Scientist: The site on our target, a DNA-binding protein from Clostridia, mixes greasy side chains with amides and positive charges. How does a binder cover the first kind while giving partners to the others? We start from an 84-residue minibinder.

Target: MKADKILPTEAAAIIGASPQFVRVGMQTGQLPIGAAVKMSSIWTYNISRDRLAEYVGRNIDGELQTLRKQRA

Starting binder: SNMTLKEIVKESKKVLKEILAAKTIKGFGKAVSKFEKYFELAKEKPDFLEFPGFKGSSEDESKEDIKFDHFFSAIKKLLKEEEQ

Colleague: The structures, and every verdict on binding, come from computation rather than measurement. At the start, binder Ile19, Ile25, Phe28, Val32, Phe68 and Phe72 gather over a target helix bearing Phe21 and Val24. Binder Asp65 and Asp69 form salt bridges with target Arg23, and Asp69 also reaches Trp43 and Tyr45 in the target's strands.

Scientist: What does Ile19Val + Asp65Glu + Phe72Asp do to the binder?

Colleague: It makes a much poorer predicted binder, with no reliable placement on the target. Originally, Ile19 and Phe72 both touch target Val24, while Asp65 engages target Gln20 and Arg23. A carboxylate beside a hydrophobic patch is plausibly costly, but the mutations cannot be separated here.

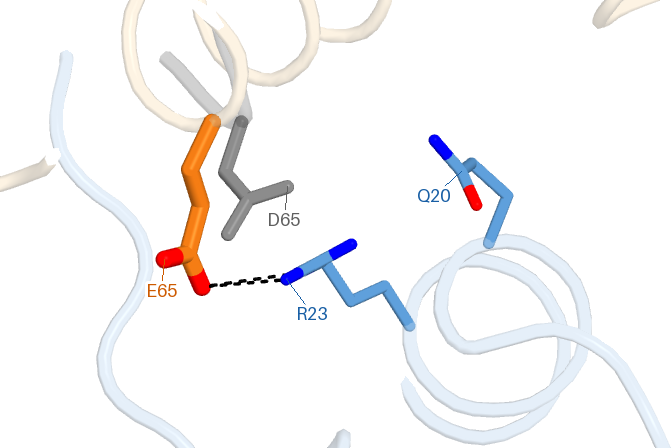
Asp65Glu, with the old side chain in gray, the new one in orange, and target Gln20 and Arg23 in blue. Dashes in these pictures mark polar contacts in a single prediction; the discussion ignores those that don't recur across predictions.

Scientist: And Ser73Asp, in the binder's fourth helix?

Colleague: That is a much better predicted binder, and becomes the current lead. Serine only grazes target Trp43. Aspartate rests against that ring, hydrogen-bonds to it and forms a salt bridge with target Lys38. A short acidic side chain seems well suited to a spot offering both an indole NH and a positive charge.

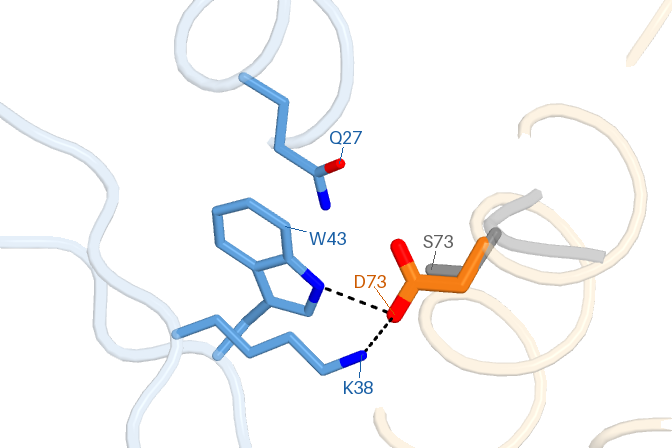
Ser73Asp with target Gln27, Lys38 and Trp43.

Scientist: Building on that, what about Val32Ser + Phe68Arg + Lys76Arg?

Colleague: This variant is a much poorer predicted binder, and its position is uncertain. In the current lead, Val32 and Phe68 both touch target Val24, and Lys76 hydrogen-bonds to target Gln27. Losing hydrophobic cover may hurt, as may bringing another positive charge near target Arg23.

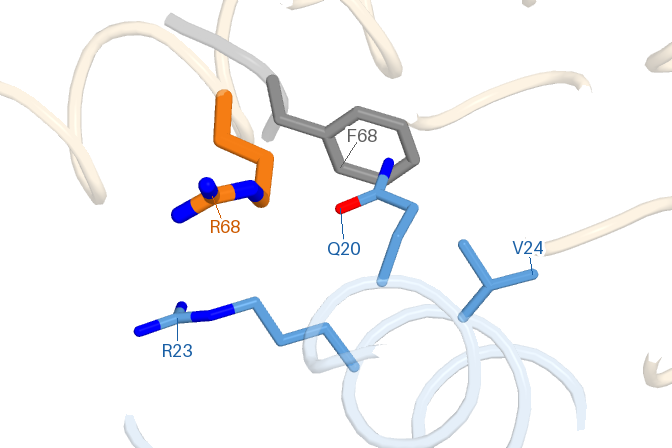
Phe68Arg with target Gln20, Arg23 and Val24.

Scientist: How does Phe72Trp fare alone?

Colleague: It gives a much poorer predicted binder. Phenylalanine lies against target Val24 and Gln27; tryptophan keeps Val24 and hydrogen-bonds to Gln27. Binder Phe28 gains target Thr28, but Lys76 loses its bond to Gln27, and Ile19 loses target Val24 and Gln30. I infer that the larger ring unsettles its neighbours.

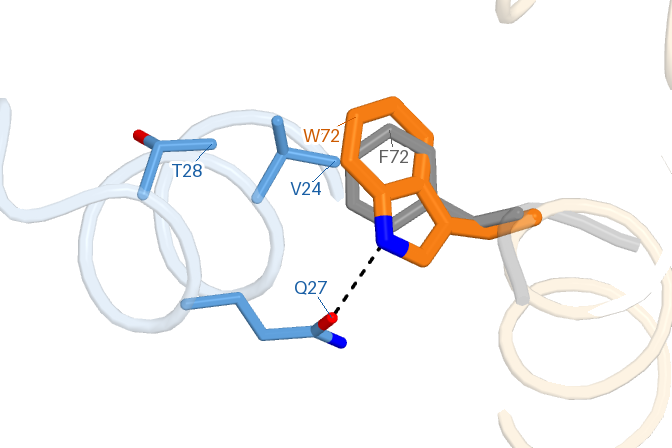
Phe72Trp beside target Val24, Gln27 and Thr28.

Scientist: What about Phe68Asn, one turn earlier on that helix?

Colleague: The result is a much poorer predicted binder. Phenylalanine spans target Gln20 and Val24, whereas asparagine reaches only Gln20, with a hydrogen bond. Meanwhile binder Asp65 loses its own bond to Gln20, and Val32 trades target Phe21 for Gln20. The amide may merely replace an existing bond while covering less surface.

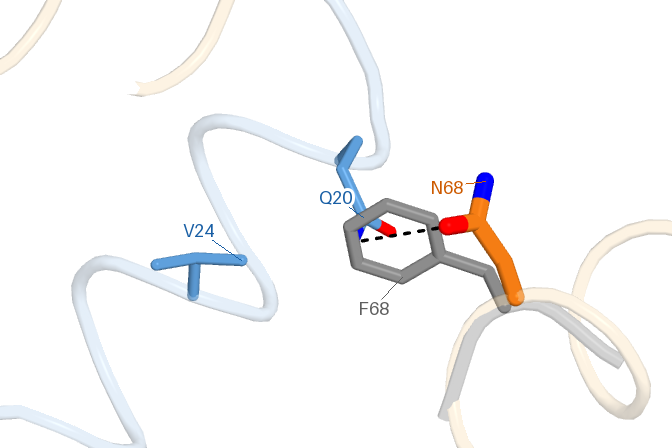
Phe68Asn beside target Gln20 and Val24.

Scientist: What happens with Asp73Asn?

Colleague: It is a poorer predicted binder, so Asp73 stays. Asparagine still touches and hydrogen-bonds to target Trp43, but the salt bridge to target Lys38 is gone. Because the two side chains are nearly the same shape, this suggests that the charge itself contributes.

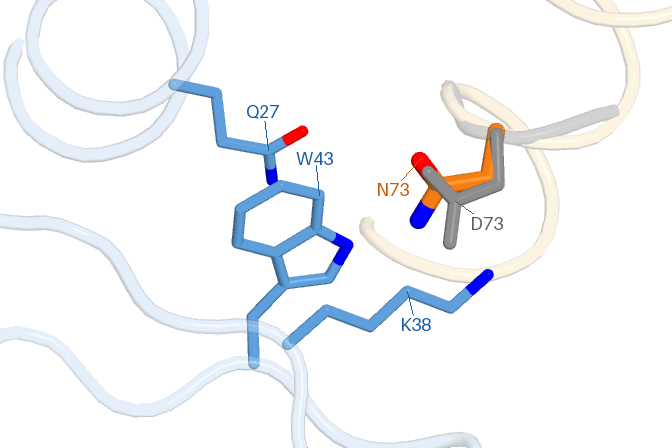
Asp73Asn with target Gln27, Lys38 and Trp43.

Scientist: And Phe28Trp + Val32Ala + Asp73Glu?

Colleague: Together they make a much poorer predicted binder, without a trustworthy bound structure. In the current lead's second helix, Phe28 fits against target Phe21, Val24, Gly25 and Gln30, with Val32 sharing Phe21 and Val24. Resizing both could spoil that fit, and the longer acid could sit badly against target Lys38.

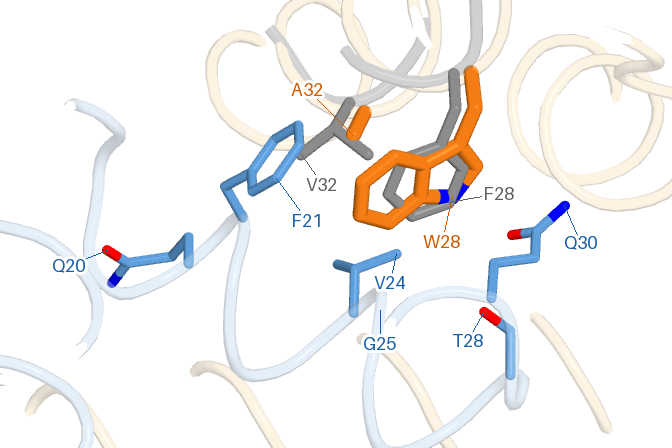
Phe28Trp + Val32Ala near target Phe21, Val24, Gly25 and Gln30.

Scientist: What comes of Lys13Ile + Leu41Glu + Pro46Glu?

Colleague: A better predicted binder, and all three join Asp73 in the current lead. They lie in the binder's first helix, second helix and a loop, respectively. None holds a consistent contact with the target before or after, so the contacts do not explain the gain.

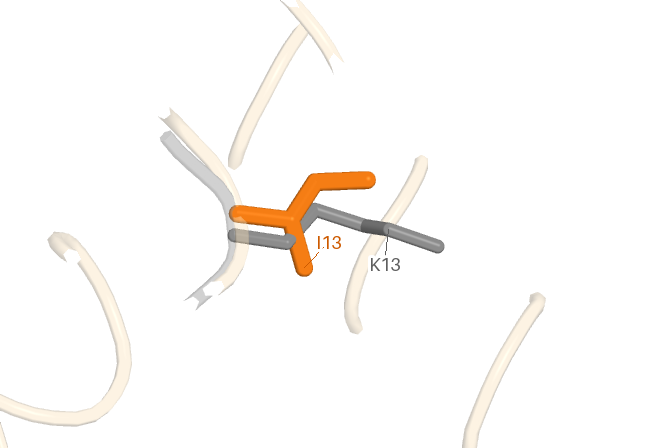
Lys13Ile, with no target residue near enough to draw.

Scientist: Does Glu61Val change anything?

Colleague: It is about as good a predicted binder as the current lead, and is not adopted. Neither the acid nor the hydrophobic valine steadily engages the target from this loop position.

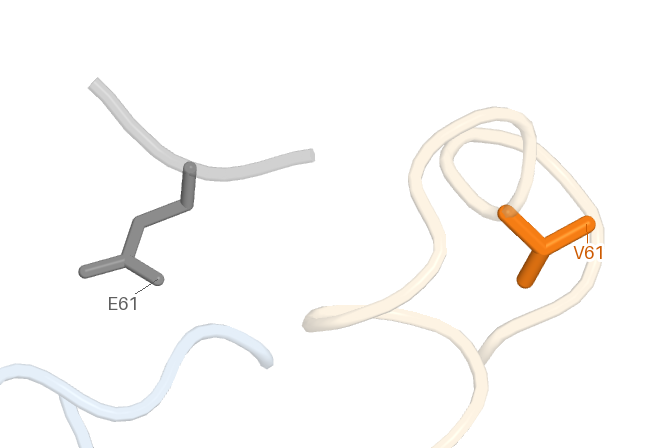
Glu61Val, with the old binder overlaid on the new pose and no target residue near enough to draw.

Scientist: How about Phe28His + Val32Phe + Ile66Met?

Colleague: That is a much poorer predicted binder, with no dependable placement. Phe28 and Val32 normally cover target Phe21 and Val24, while Ile66 just brushes target Ile42. A more polar ring at 28 and added bulk at 32 may both mismatch the patch, though neither is isolated.

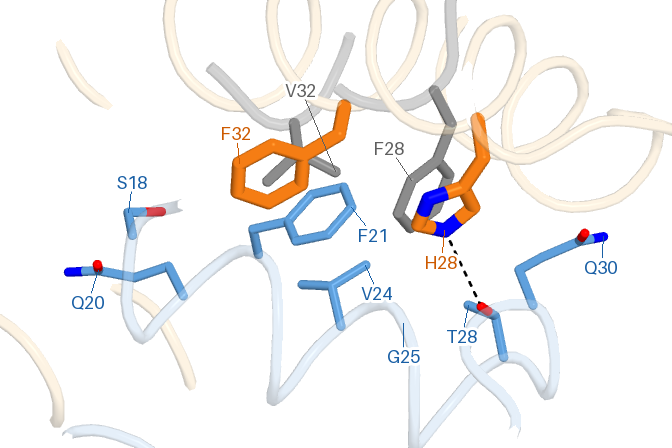
Phe28His + Val32Phe near target Gln20, Phe21, Val24 and Gln30.

Scientist: And Asp65Trp, in the fourth helix?

Colleague: Tryptophan there makes a poorer predicted binder. Aspartate hydrogen-bonds to target Gln20 and pairs with the charge of target Arg23. The indole still leans on Arg23 but makes neither polar interaction, and its extra surface apparently does not compensate.

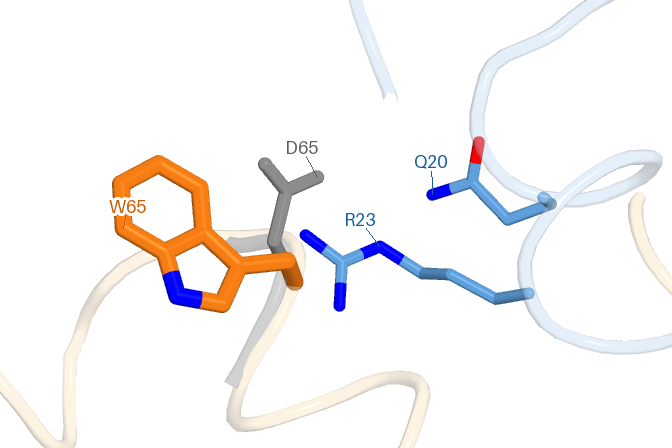
Asp65Trp beside target Gln20 and Arg23.

Scientist: What does Glu61Trp + Phe72Met + Asp73Leu give?

Colleague: A much poorer predicted binder, whose contacts are too uncertain to read. Leucine cannot reproduce Asp73's salt bridge to target Lys38 or its hydrogen bond to target Trp43, and flexible methionine replaces the ring against target Val24. Either seems a likelier cause than the mutation at 61, which has no steady contact to lose.

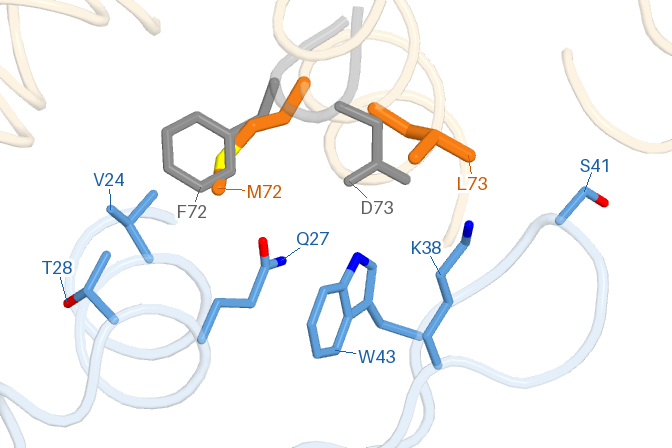
Phe72Met + Asp73Leu near target Val24, Gln27, Lys38 and Trp43.

Scientist: Where does Leu20Gln + Glu61Gly + Phe72Lys land?

Colleague: It is a much poorer predicted binder. Lys72 hydrogen-bonds to target Gln27 but gives up target Val24. Binder Ile19 also loses Val24, and Asp69 switches its hydrogen bond from target Tyr45 to Gln27. Position 20 loses its faint touch on target Thr28 and Gln30, and 61 stays unengaged. The new polar bonds seem a poor exchange for the ring's packing.

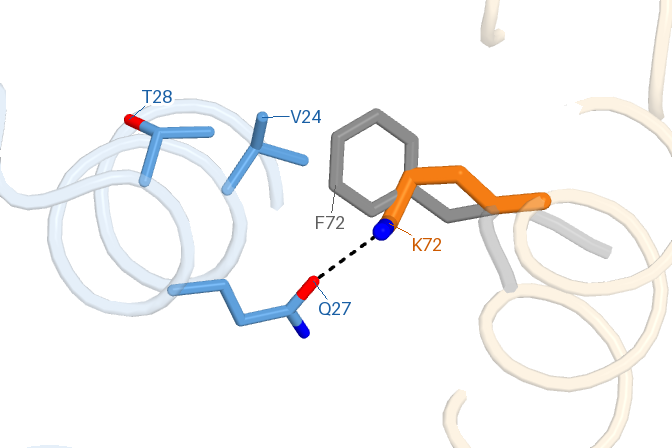
Phe72Lys beside target Val24, Gln27 and Thr28.

Scientist: What about Ala22Ser + Val32Trp + His70Tyr?

Colleague: This too is a much poorer predicted binder. Trp32 keeps target Phe21 and Val24 and adds Gln20 and a hydrogen bond to Ser18, while Ser22 gains a backbone hydrogen bond with target Gln30. But the binder shifts, Ile19 loses its contacts, and Tyr70 lacks histidine's bond to the backbone of target Ser41. The added bulk may win local contacts at the expense of the overall fit.

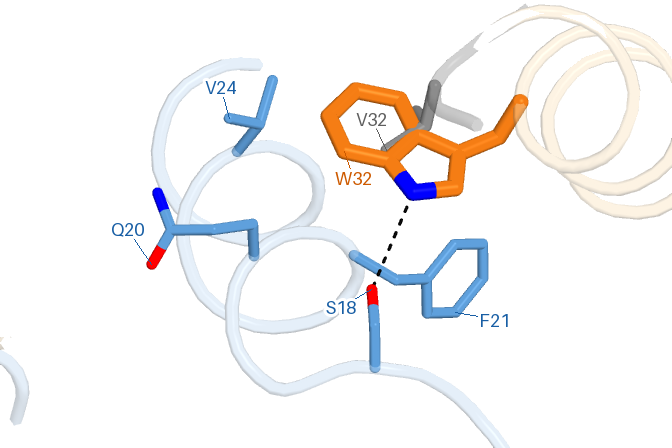
Val32Trp with target Ser18, Gln20, Phe21 and Val24.

Scientist: And Leu16Ala + Lys55Glu + His70Gln?

Colleague: As a predicted binder it is roughly unchanged, so the current lead stands. Glutamine preserves histidine's hydrogen bond to the backbone of target Ser41, Glu55 skims target Ser41 and Ile42, and position 16 remains out of contact. Binder Val32 loses target Phe21, and Asp65 its salt bridge to target Arg23, without evident net cost.

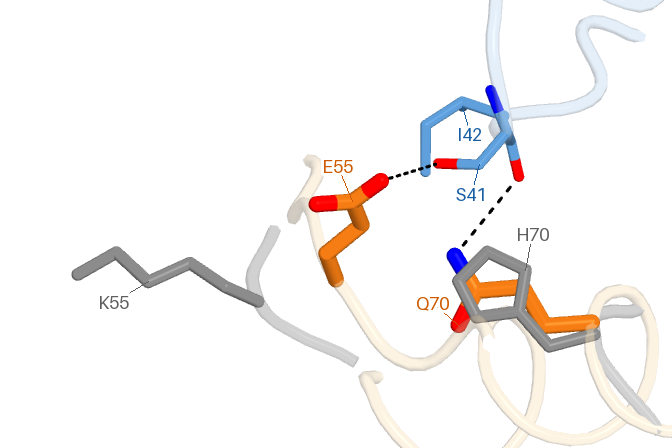
His70Gln + Lys55Glu near target Ser41 and Ile42.

Scientist: How does Leu16Ala + Pro52Ile + Phe68His do?

Colleague: It is a better predicted binder, and all three mutations enter the current lead. Positions 16 and 52, in the first and third helices, have no steady target contact before or after. His68 keeps target Gln20 but lets go of Val24. Binder Ala22 gains a backbone hydrogen bond with target Gln30, while Ile19 loses Gln30 and Val24, and Val32 loses target Phe21. These contacts do not explain the gain, and no single mutation earns the credit. They do suggest that losing Val24 is not the whole story behind Phe68Asn.

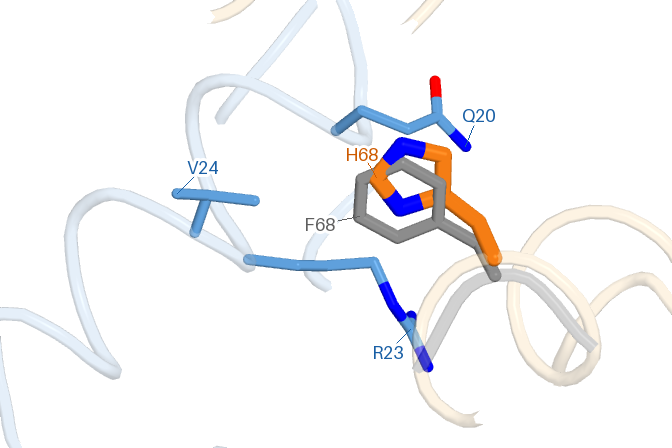
Phe68His with target Gln20, Arg23 and Val24.

Scientist: What is the effect of Lys63Pro?

Colleague: It leaves a comparable predicted binder and is not carried forward. Neither residue steadily touches the target. Proline often disrupts helices, but this one lies near the start of the fourth, where it is probably easier to accommodate.

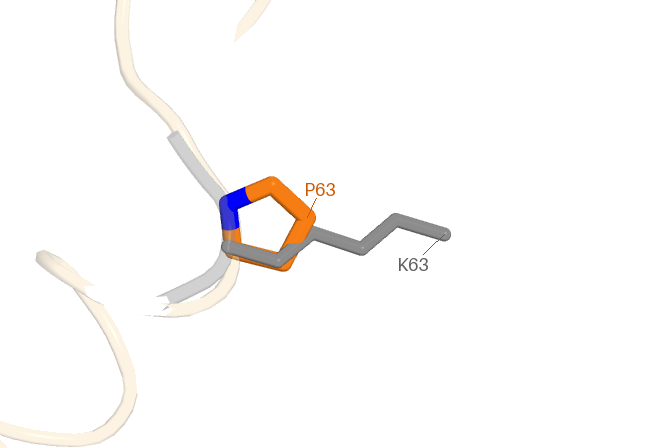
Lys63Pro, with no target residue near enough to draw.

Scientist: And Phe28Val + Lys55Leu + Phe72Ile?

Colleague: That variant is a much poorer predicted binder, with no convincing bound arrangement. Lys55 only grazes target Ile42, but both phenylalanines press on target Val24 and its neighbours. Smaller, beta-branched side chains probably cannot fill the same space, and they also suit helices less well.

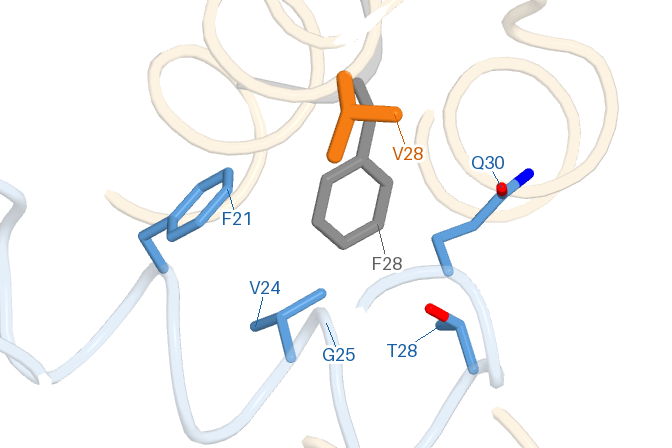
Phe28Val near target Phe21, Val24, Gly25 and Gln30.

Scientist: Which design comes out best overall?

Colleague: The one carrying Lys13Ile + Leu16Ala + Leu41Glu + Pro46Glu + Pro52Ile + Phe68His + Ser73Asp. It is a much better predicted binder than the start, with a confidently modelled interface.

Final binder: SNMTLKEIVKESIKVAKEILAAKTIKGFGKAVSKFEKYFEEAKEKEDFLEFIGFKGSSEDESKEDIKHDHFFDAIKKLLKEEEQ

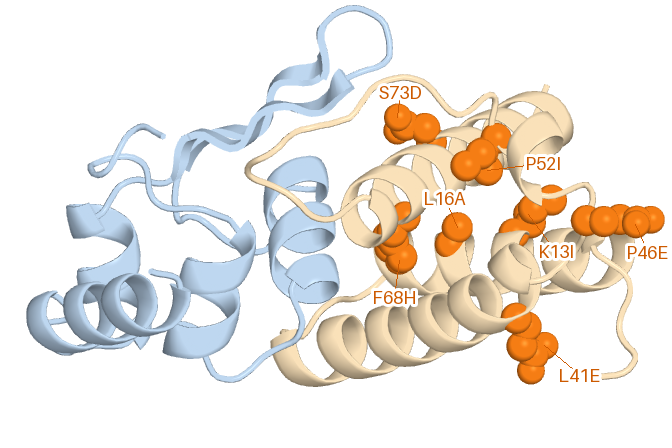
The final complex, with the target in pale blue, the binder in pale orange and the side chains that differ from the start as orange spheres.

Scientist: So what does this target want from a binder?

Colleague: The predictions favor closely fitted hydrophobic cover over target Phe21 and Val24, supplied by binder Ile25, Phe28, Val32 and Phe72. Every variant altering 28, 32 or 72 fares much worse, although only Phe72Trp isolates one of those positions.

Beside that patch, they favor short acids: binder Asp73 for target Lys38 and Trp43, Asp69 for target Arg23 and Tyr45, and Asp65 for target Gln20 and Arg23. Asp73 has the clearest support, while Asp69 is never varied. Binder position 68 accommodates a phenylalanine or histidine ring against target Gln20, but does poorly with asparagine.

They argue against resizing the central hydrophobic side chains, putting charges among them, or removing the acids at 65 and 73. An extra hydrogen bond is no assurance of a better predicted binder when it disturbs the surrounding fit.